Heavy-chain and light-chain mutations at a mixed greasy and charged site on a FeoA-like domain

The target is a ferrous iron transporter FeoA-like domain-containing protein from Gammaproteobacteria. Its binding site poses a mixed chemical problem: a greasy strip of valine, leucine and cysteine lies among charged side chains of both signs, with glycines that offer little except backbone. A binder has to cover the greasy part while giving the polar and charged groups suitable partners. The structures and the binding effects described here are all computed from models; none has been tested by experiment.

Target sequence: MTLWEIRNKQSVLIDSLDPNLMPAVFDRLNEMGFAAGQSILCLRRSPLKGPLVLQVGDCVYSLEQSIANHINISAA

Parent antibody Fv at the start, heavy chain then light chain: VH: EVQLVESGGGLVQPGGSLRLSCAASGFTDEILVMHWVRQAPGKGLEWVASIIVLTDRTSYADSVKGRFTISADTSKNTAYLQMNSLRAEDTAVYYCARVGVDLDFQAFDYWGQGTLVTVSS VL: DIQMTQSPSSLSASVGDRVTITCRASQSIGSALAWYQQKPGKAPKLLIYSASSLYSGVPSRFSGSRSGTDFTLTISSLQPEDFATYYCQQLYPFSPGKRTFGQGTKVEIK

Folding the sequences together gives this model.
Amino acid sequence: MTLWEIRNKQSVLIDSLDPNLMPAVFDRLNEMGFAAGQSILCLRRSPLKGPLVLQVGDCVYSLEQSIANHINISAA
Amino acid sequence: EVQLVESGGGLVQPGGSLRLSCAASGFTDEILVMHWVRQAPGKGLEWVASIIVLTDRTSYADSVKGRFTISADTSKNTAYLQMNSLRAEDTAVYYCARVGVDLDFQAFDYWGQGTLVTVSS
Amino acid sequence: DIQMTQSPSSLSASVGDRVTITCRASQSIGSALAWYQQKPGKAPKLLIYSASSLYSGVPSRFSGSRSGTDFTLTISSLQPEDFATYYCQQLYPFSPGKRTFGQGTKVEIK
């Protein structure tokens, strides 16, 4: 199950990142807080497959489907 | 076109209260995170408070925790800083700032002009 | 809390000089660091985000770099409009994830 499947107002835990991500992208996602065991809250989904708006700690990020599909999650 | 405008600063006695406002205009994207940053005369920048507007998740610097309250009214595109129990060390220019929500950064891309708060007996 | 130690607190330089300013984070923050320029009486302006990415409209003489918890802002050839105070800011998303600033570096005319 990937982060792209998160629903509005749902909290999930990050399980892992796709090991096939480019190293720079992998490292940046970890720095943004997309690391194993971290809790992510979906603030909303944009219409027409637009980006997810996510709360990660004290930050808010906008994340496209192409990135979110490489982030594995489990129930919070 | 795009701007943040602070208001509500002024002279107040120690122990007094002020409410600062930060009005946003001209933004085409939703404002999701707002911050207050202050700068005492001749000193550096000090982060004061932040709010994630959609969840009312707030954070405060230790120097203001319990005395200051950040809030937002999305219908008016305005953030507020309620400052109670003011002290001389709270004397500063207070800036509001917003965060871009692009994947690439969380930096403060827009700042207001600042409003001066003077706490003096 | 994450402390940002910025150095030097001031420096004097001439137009054309290469200027280097450093910030050290008290713990790992990855690349979650921004640099700002502030002129007297004005609000800060964003220069660099994500440690090394140049903000739109900022001259290419500005650059940022990271080595572990050490971050550097470089101005390759100082211009008259670059005399200002510079601040780093950590942007780490978690506790103690306050948005703390370095104390600033004033760049003055020599």

Residues are numbered sequentially along each chain. In the starting model, heavy-chain Leu32, Val33 and Ile52 cover target Val60, and heavy-chain Leu54 sits on target Leu43. Heavy-chain Glu30 pairs with target Arg44, and heavy-chain Arg57 with target Asp58. Light-chain Phe94 covers target Gly33, Gln38, Val56 and Gly57.

1. The first mutant carries heavy-chain Leu32Ala (CDR-H1) and light-chain Arg99Trp (CDR-L3). Leu32 packs against target Val60; the Arg99 side chain hydrogen-bonds to the backbone of target Asp58. It is binding to the target that is assessed, and the double mutant is predicted to bind less strongly than the parent sequence, which is kept. Ala32 still reaches Val60, and Trp99 packs on Asp58 and Cys59 without the hydrogen bond. Losing that polar contact may contribute.

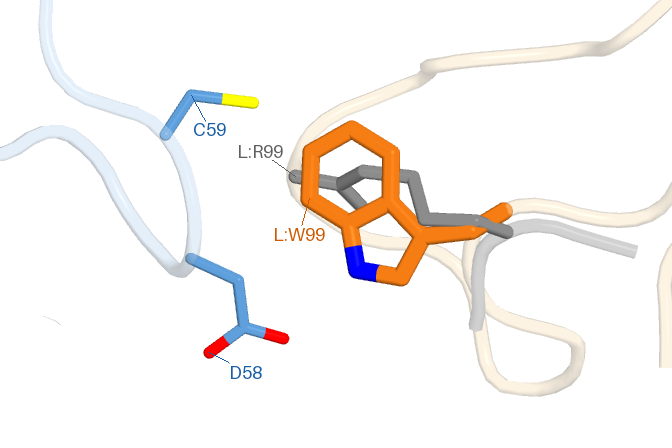
Light-chain Arg99Trp near target Asp58 and Cys59, with the old side chain gray, the new one orange and the target's residues blue. Here and below, any dashes link polar atoms that lie close in one sampled model; a bond that most other predictions lack is treated as absent in the text.

2. The next mutant combines heavy-chain Val33Asn (CDR-H1) and Thr55Leu (CDR-H2). Val33 packs on target Val60, and Thr55 hydrogen-bonds to target Gln55. Together the mutations render the binder far less potent, by prediction, and the parent sequence stays. The model places neither new side chain reliably, so no new contacts can be read. Leucine cannot replace threonine's side-chain hydrogen bond, a possible part of the loss.

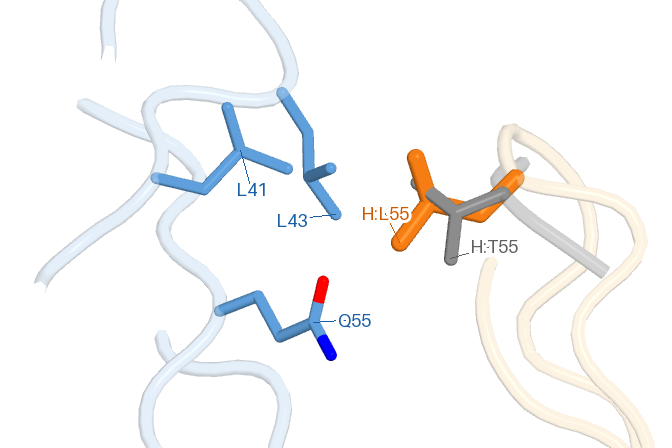
Heavy-chain Thr55Leu near target Leu41, Leu43 and Gln55.

3. Three mutations come together: heavy-chain Asp104Tyr and Gln106Phe (both CDR-H3) and light-chain Gly30Ser (CDR-L1). The backbone of Asp104 hydrogen-bonds to target Arg28. Gln106 packs on Cys59, Val60 and Tyr61, and its side chain hydrogen-bonds to the backbone of Val60. Gly30 only grazes target Glu31. The predicted consequence for complex formation is a large loss, so the parent sequence is unchanged. The modeled interface is too uncertain to show new contacts, but phenylalanine cannot make glutamine's side-chain hydrogen bond, which may matter.

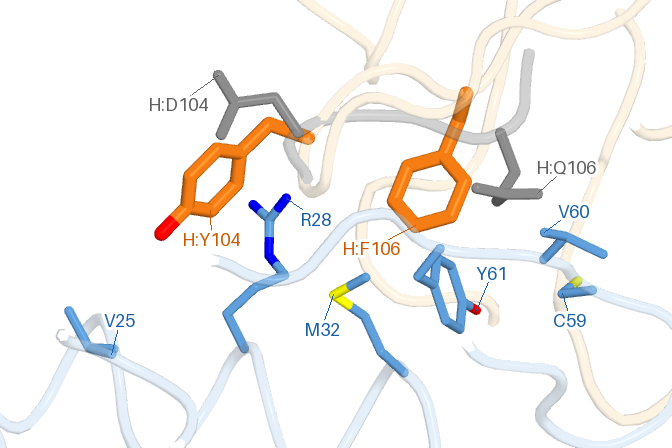
Heavy-chain Gln106Phe and Asp104Tyr near target Val25, Arg28, Met32, Cys59, Val60 and Tyr61.

4. This mutant pairs heavy-chain Arg57Lys (CDR-H2) with Val101Leu (CDR-H3). Arg57 forms a salt bridge with target Asp58, and it packs on Gly57 and hydrogen-bonds to that glycine's backbone. Val101 lightly touches target Tyr61 and Ser62. Predicted binding strength seems about level with the parent sequence, which is retained. Lys57 keeps the salt bridge but loses both Gly57 contacts, while Leu101 now packs on Val60. The preserved positive charge probably helps.

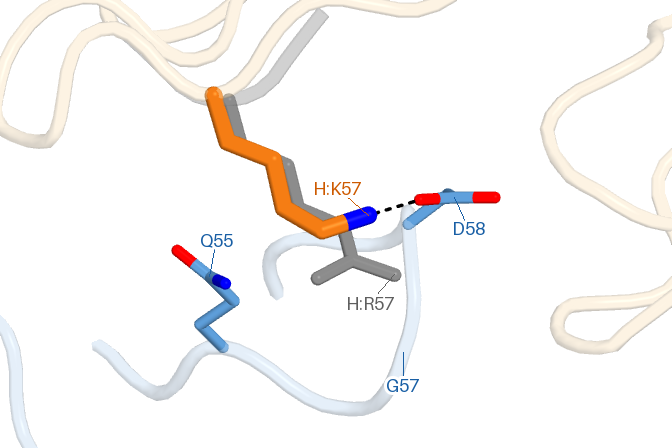
Heavy-chain Arg57Lys near target Gln55, Gly57 and Asp58.

5. The mutations are heavy-chain Ser59Thr (CDR-H2), light-chain Ser31Asn (CDR-L1) and light-chain Tyr92Ser (CDR-L3). Ser59 hydrogen-bonds to target Asp58, the backbone of Ser31 hydrogen-bonds to target Glu31, and Tyr92 makes slight contact with Glu31. Predicted effect of the trio: roughly neutral for binding, and the parent sequence carries on. Thr59 packs on Asp58, Asn31 grazes Arg28 and Glu31, and Ser92 grazes Cys59. Light-chain Pro93 loses its backbone hydrogen bond with Asp58, and light-chain Phe94 its contact with Gly57. The contacts alone do not explain why these losses cost so little.

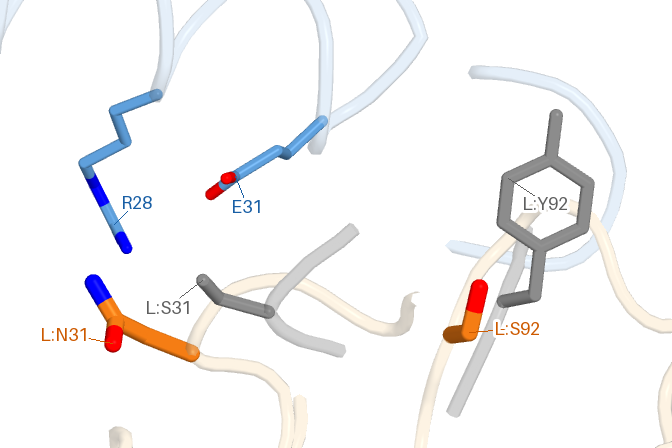
Light-chain Ser31Asn and Tyr92Ser near target Arg28 and Glu31.

6. Heavy-chain Thr55Met and Ser59Lys (both CDR-H2) join light-chain Phe94Gln (CDR-L3). Thr55 hydrogen-bonds to target Gln55 and Ser59 to target Asp58, while Phe94 packs on Gly33, Gln38, Val56 and Gly57. Assessed for binding to the target, the triple mutant is expected to bind far less strongly than the parent sequence, which remains in place. None of the three new side chains has a trustworthy modeled position. Replacing a broad aromatic ring with a polar amide may weaken the greasy contact.

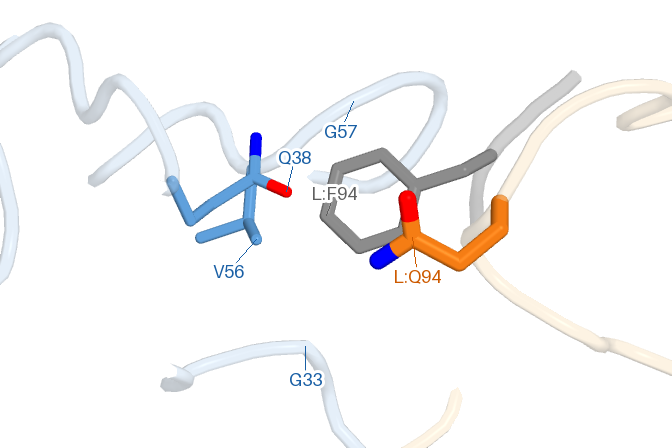
Light-chain Phe94Gln near target Gly33, Gln38, Val56 and Gly57.

7. Two conservative mutations follow: heavy-chain Thr55Ser (CDR-H2) and Asp102Glu (CDR-H3). Thr55 hydrogen-bonds to target Gln55; Asp102 has no steady target contact. Together they render the binder more potent by prediction, and this mutant becomes the new parent sequence. Ser55 keeps the hydrogen bond to Gln55, and Glu102 still touches nothing steadily. The listed contacts do not account for the gain.

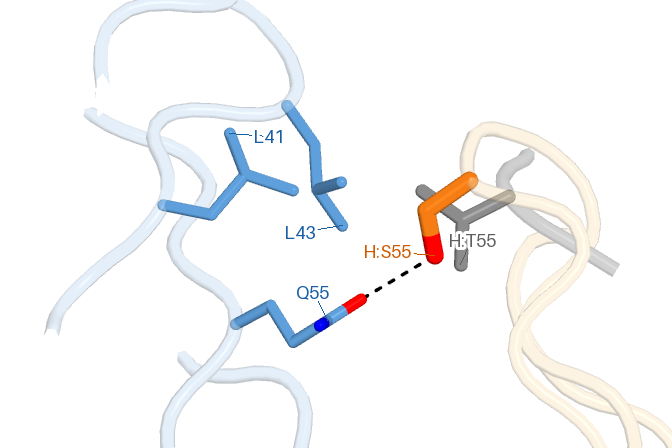
Heavy-chain Thr55Ser near target Leu41, Leu43 and Gln55.

8. The new parent sequence receives heavy-chain Met34Ile (CDR-H1), heavy-chain Asp104Asn (CDR-H3) and light-chain Ala32Met (CDR-L1). Asp104 now packs on target Arg28 and forms a salt bridge with it; Met34 and Ala32 have no steady target contact. The predicted consequence for complex formation is a gain, and the triple mutant becomes the parent sequence. Asn104 packs on Met32 and Tyr61, and its side chain hydrogen-bonds to the backbone of Ser62. Light-chain Met32 packs on target Tyr61, while Ile34 still makes no steady contact. The added contacts may outweigh the lost salt bridge, though the mutations are not separated.

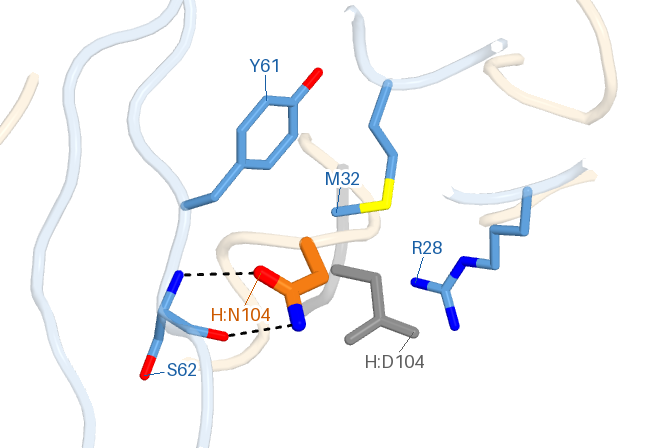
Heavy-chain Asp104Asn near target Arg28, Met32, Tyr61 and Ser62.

9. Heavy-chain Leu32Tyr (CDR-H1) is combined with Ser55Thr (CDR-H2), which restores the original residue at 55. Leu32 packs on target Val60, and Ser55 hydrogen-bonds to target Gln55. Binding strength seems far lower than for the parent sequence, by prediction, and the parent stays. Thr55 retains its hydrogen bond, but Tyr32 has no steady contact. Heavy-chain Asp29 replaces Glu30 as the partner of Arg44, and Ile31 gains contact with Leu43 and Arg44. Asn104 leaves Met32, and Gln106 leaves Cys59. Tyrosine's extra size may disturb the fit around position 32.

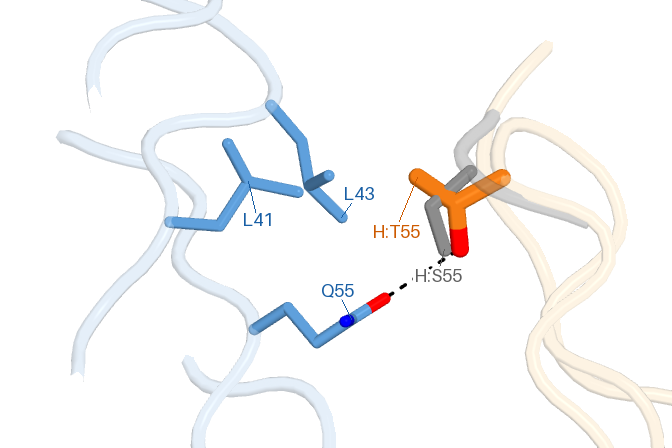
Heavy-chain Ser55Thr near target Leu41, Leu43 and Gln55.

10. This mutant has heavy-chain Phe105Leu (CDR-H3) and light-chain Pro93Thr (CDR-L3). Phe105 packs on target Arg28; Pro93 shares a backbone hydrogen bond with Asp58 and packs on Cys59. Predicted effect: about neutral for binding, with the parent sequence retained. Leu105 loses steady contact, and heavy-chain Gln106 leaves Cys59. Thr93 packs on Met32 and Val56, and its side chain hydrogen-bonds to the backbone of Met32 and to Tyr61. These new contacts may offset the losses.

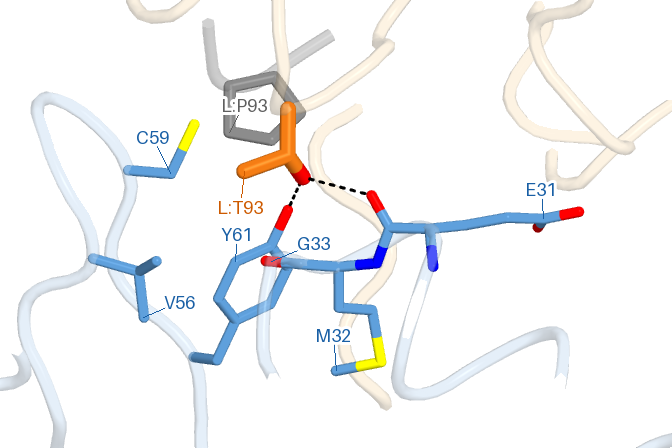
Light-chain Pro93Thr near target Glu31, Met32, Gly33, Val56, Cys59 and Tyr61.

11. Heavy-chain Leu32Lys (CDR-H1) and Leu54Lys (CDR-H2) accompany light-chain Phe94Leu (CDR-L3). The two leucines pack on target Val60 and Leu43 respectively, and Phe94 covers Gly33, Gln38, Val56 and Gly57. Assessed for target binding, the mutant is predicted to bind far less strongly than the parent sequence, which is kept. The new contacts cannot be assigned with confidence. Placing two positive charges where greasy side chains sat is a likely problem.

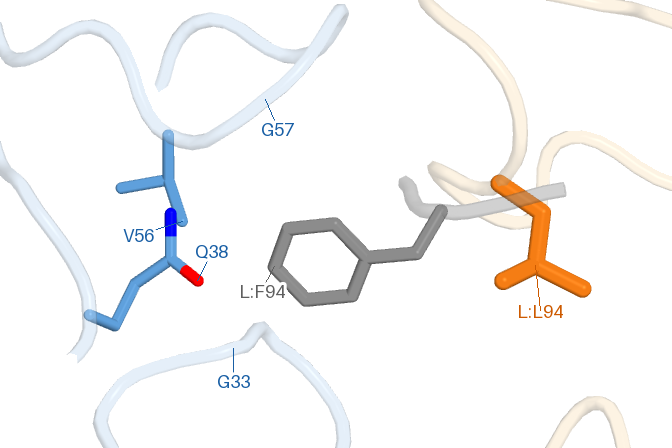
Light-chain Phe94Leu, laid onto the earlier design's pose, near target Gly33, Gln38, Val56 and Gly57.

12. The mutations are heavy-chain Ile52Gly (CDR-H2), heavy-chain Leu103Tyr (CDR-H3) and light-chain Gly30Glu (CDR-L1). Ile52 packs on target Gln55, Asp58 and Val60; Leu103 has no steady contact, and Gly30 just brushes Glu31. As a set they render the binder far less potent in the prediction, and the parent sequence is unchanged. The model does not settle the new arrangement. Glycine has no side chain to fill isoleucine's place, which may explain part of the drop.

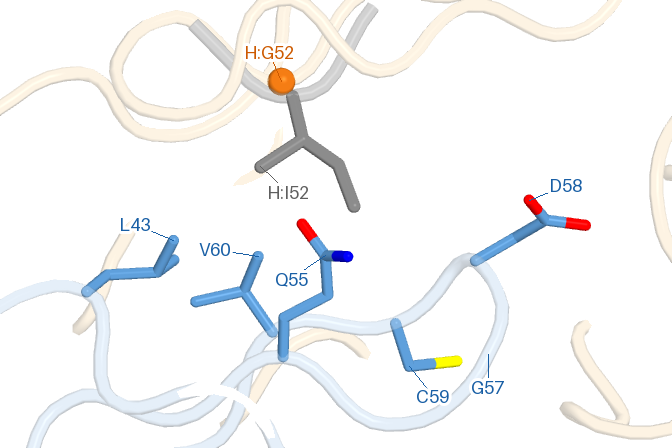
Heavy-chain Ile52Gly, laid onto the earlier design's pose, near target Leu43, Gln55, Gly57, Asp58, Cys59 and Val60.

13. Heavy-chain Val33Gly (CDR-H1) and Asn104Gly (CDR-H3) are joined by light-chain Arg99Thr (CDR-L3). Val33 packs on target Val60. Asn104 packs on Met32 and Tyr61 and hydrogen-bonds to the backbone of Ser62, while Arg99 hydrogen-bonds to the backbone of Asp58. The predicted consequence for complex formation is a large loss; the parent sequence remains. Gly33 and Thr99 have no steady contact, and Gly104 only skims Met32 and Tyr61. Heavy-chain Gln106 loses Val60's backbone and Tyr61, though heavy-chain Leu32 gains Val53. Trimming three side chains probably leaves too little contact.

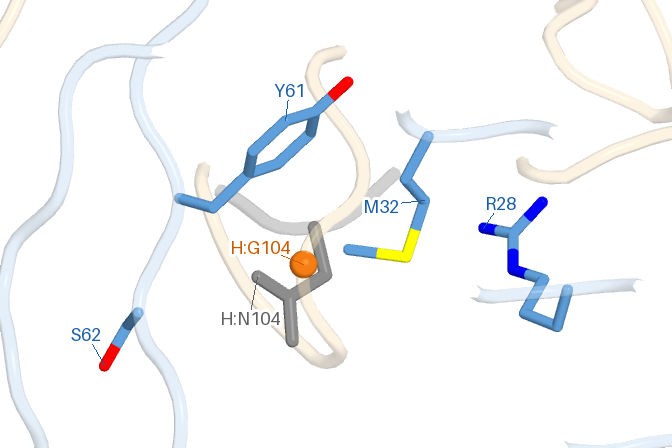
Heavy-chain Asn104Gly near target Arg28, Met32, Tyr61 and Ser62.

14. Heavy-chain Leu54Phe (CDR-H2) is tried with light-chain Tyr92Trp and Phe94Leu (both CDR-L3). Leu54 packs on target Leu43, Tyr92 lightly touches Glu31 and Cys59, and Phe94 covers Gly33, Gln38, Val56 and Gly57. Predicted binding strength seems lower than for the parent sequence, which stays. Phe54 adds Lys9 to Leu43, and Trp92 packs on Glu31. Light-chain Met32 also gains Glu31, and Pro93 gains Met32. Leu94, however, keeps only Gly33 and Gln38, perhaps because it is smaller than phenylalanine.

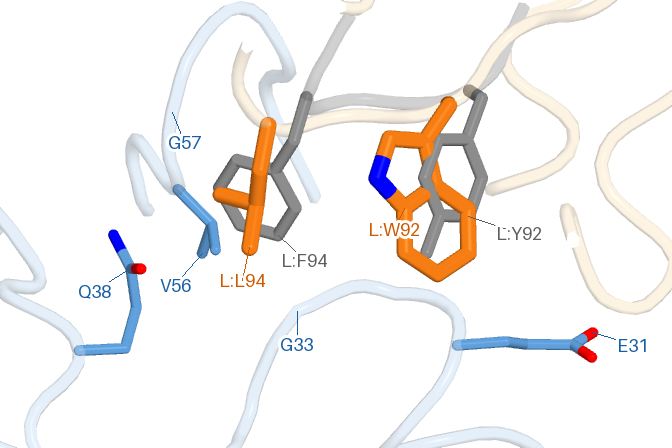
Light-chain Phe94Leu and Tyr92Trp near target Glu31, Gly33, Gln38, Val56 and Gly57.

15. Heavy-chain Leu54Tyr and Ser55Arg sit side by side in CDR-H2. Leu54 packs on target Leu43, and Ser55 hydrogen-bonds to Gln55. Predicted effect of the pair: strongly unfavorable for binding, so the parent sequence stands. Tyr54 still packs on Leu43, and Arg55 keeps the hydrogen bond while adding Leu41 and Leu43. But heavy-chain Ile52 loses Asp58, and Arg57 loses its packing on Gln55 and Gly57. Two bulkier neighbors may crowd this loop.

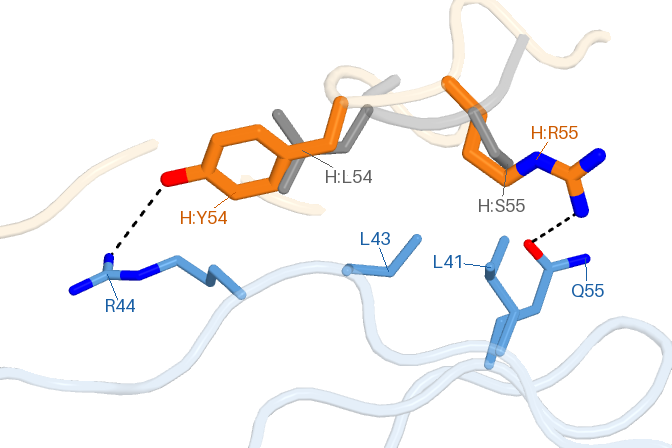
Heavy-chain Ser55Arg and Leu54Tyr near target Leu41, Leu43, Arg44 and Gln55.

The overall best is the mutant from paragraph 8, predicted to bind far more strongly than the starting antibody. It carries heavy-chain Met34Ile, Thr55Ser, Asp102Glu and Asp104Asn, and light-chain Ala32Met.

Final antibody Fv, heavy chain then light chain: VH: EVQLVESGGGLVQPGGSLRLSCAASGFTDEILVIHWVRQAPGKGLEWVASIIVLSDRTSYADSVKGRFTISADTSKNTAYLQMNSLRAEDTAVYYCARVGVELNFQAFDYWGQGTLVTVSS VL: DIQMTQSPSSLSASVGDRVTITCRASQSIGSMLAWYQQKPGKAPKLLIYSASSLYSGVPSRFSGSRSGTDFTLTISSLQPEDFATYYCQQLYPFSPGKRTFGQGTKVEIK

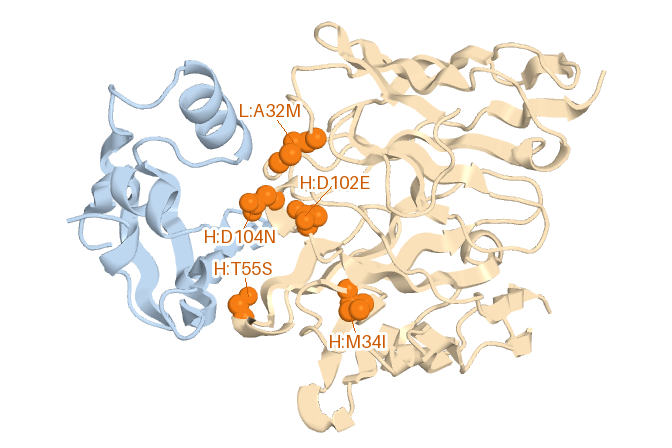
The whole final complex, with the target pale blue, the binder pale orange, and the side chains that differ from the start shown as orange spheres.

What this target wants from a binder

The predictions favor a compact greasy core on the heavy chain: Leu32, Val33 and Ile52 against target Val60, and Leu54 against Leu43. Polar, charged, bulkier or trimmed replacements there all came in losing mutants, though always with companions. Position 55 favors a small hydroxyl side chain facing Gln55. Serine is in the best design, and the larger leucine, methionine and arginine all accompanied large losses.

Position 57 wants a positive charge for Asp58, with lysine an apparent substitute for arginine. At position 59, serine and threonine both look acceptable, while lysine appeared only in a poor combination. In CDR-H3, Asn104 and Gln106 offer packing plus side-chain hydrogen bonds to target backbone; Tyr or Gly at 104, and Phe at 106, are best avoided.

On the light chain, Phe94 supplies a broad aromatic surface that neither glutamine nor leucine replaced successfully, and Arg99 is favored for its hydrogen bond to Asp58's backbone. Position 93 tolerates proline or threonine. Met32 adds contact with Tyr61, but its own contribution is unproven. Since nearly every mutant combined changes, these are preferences to test singly, not settled rules.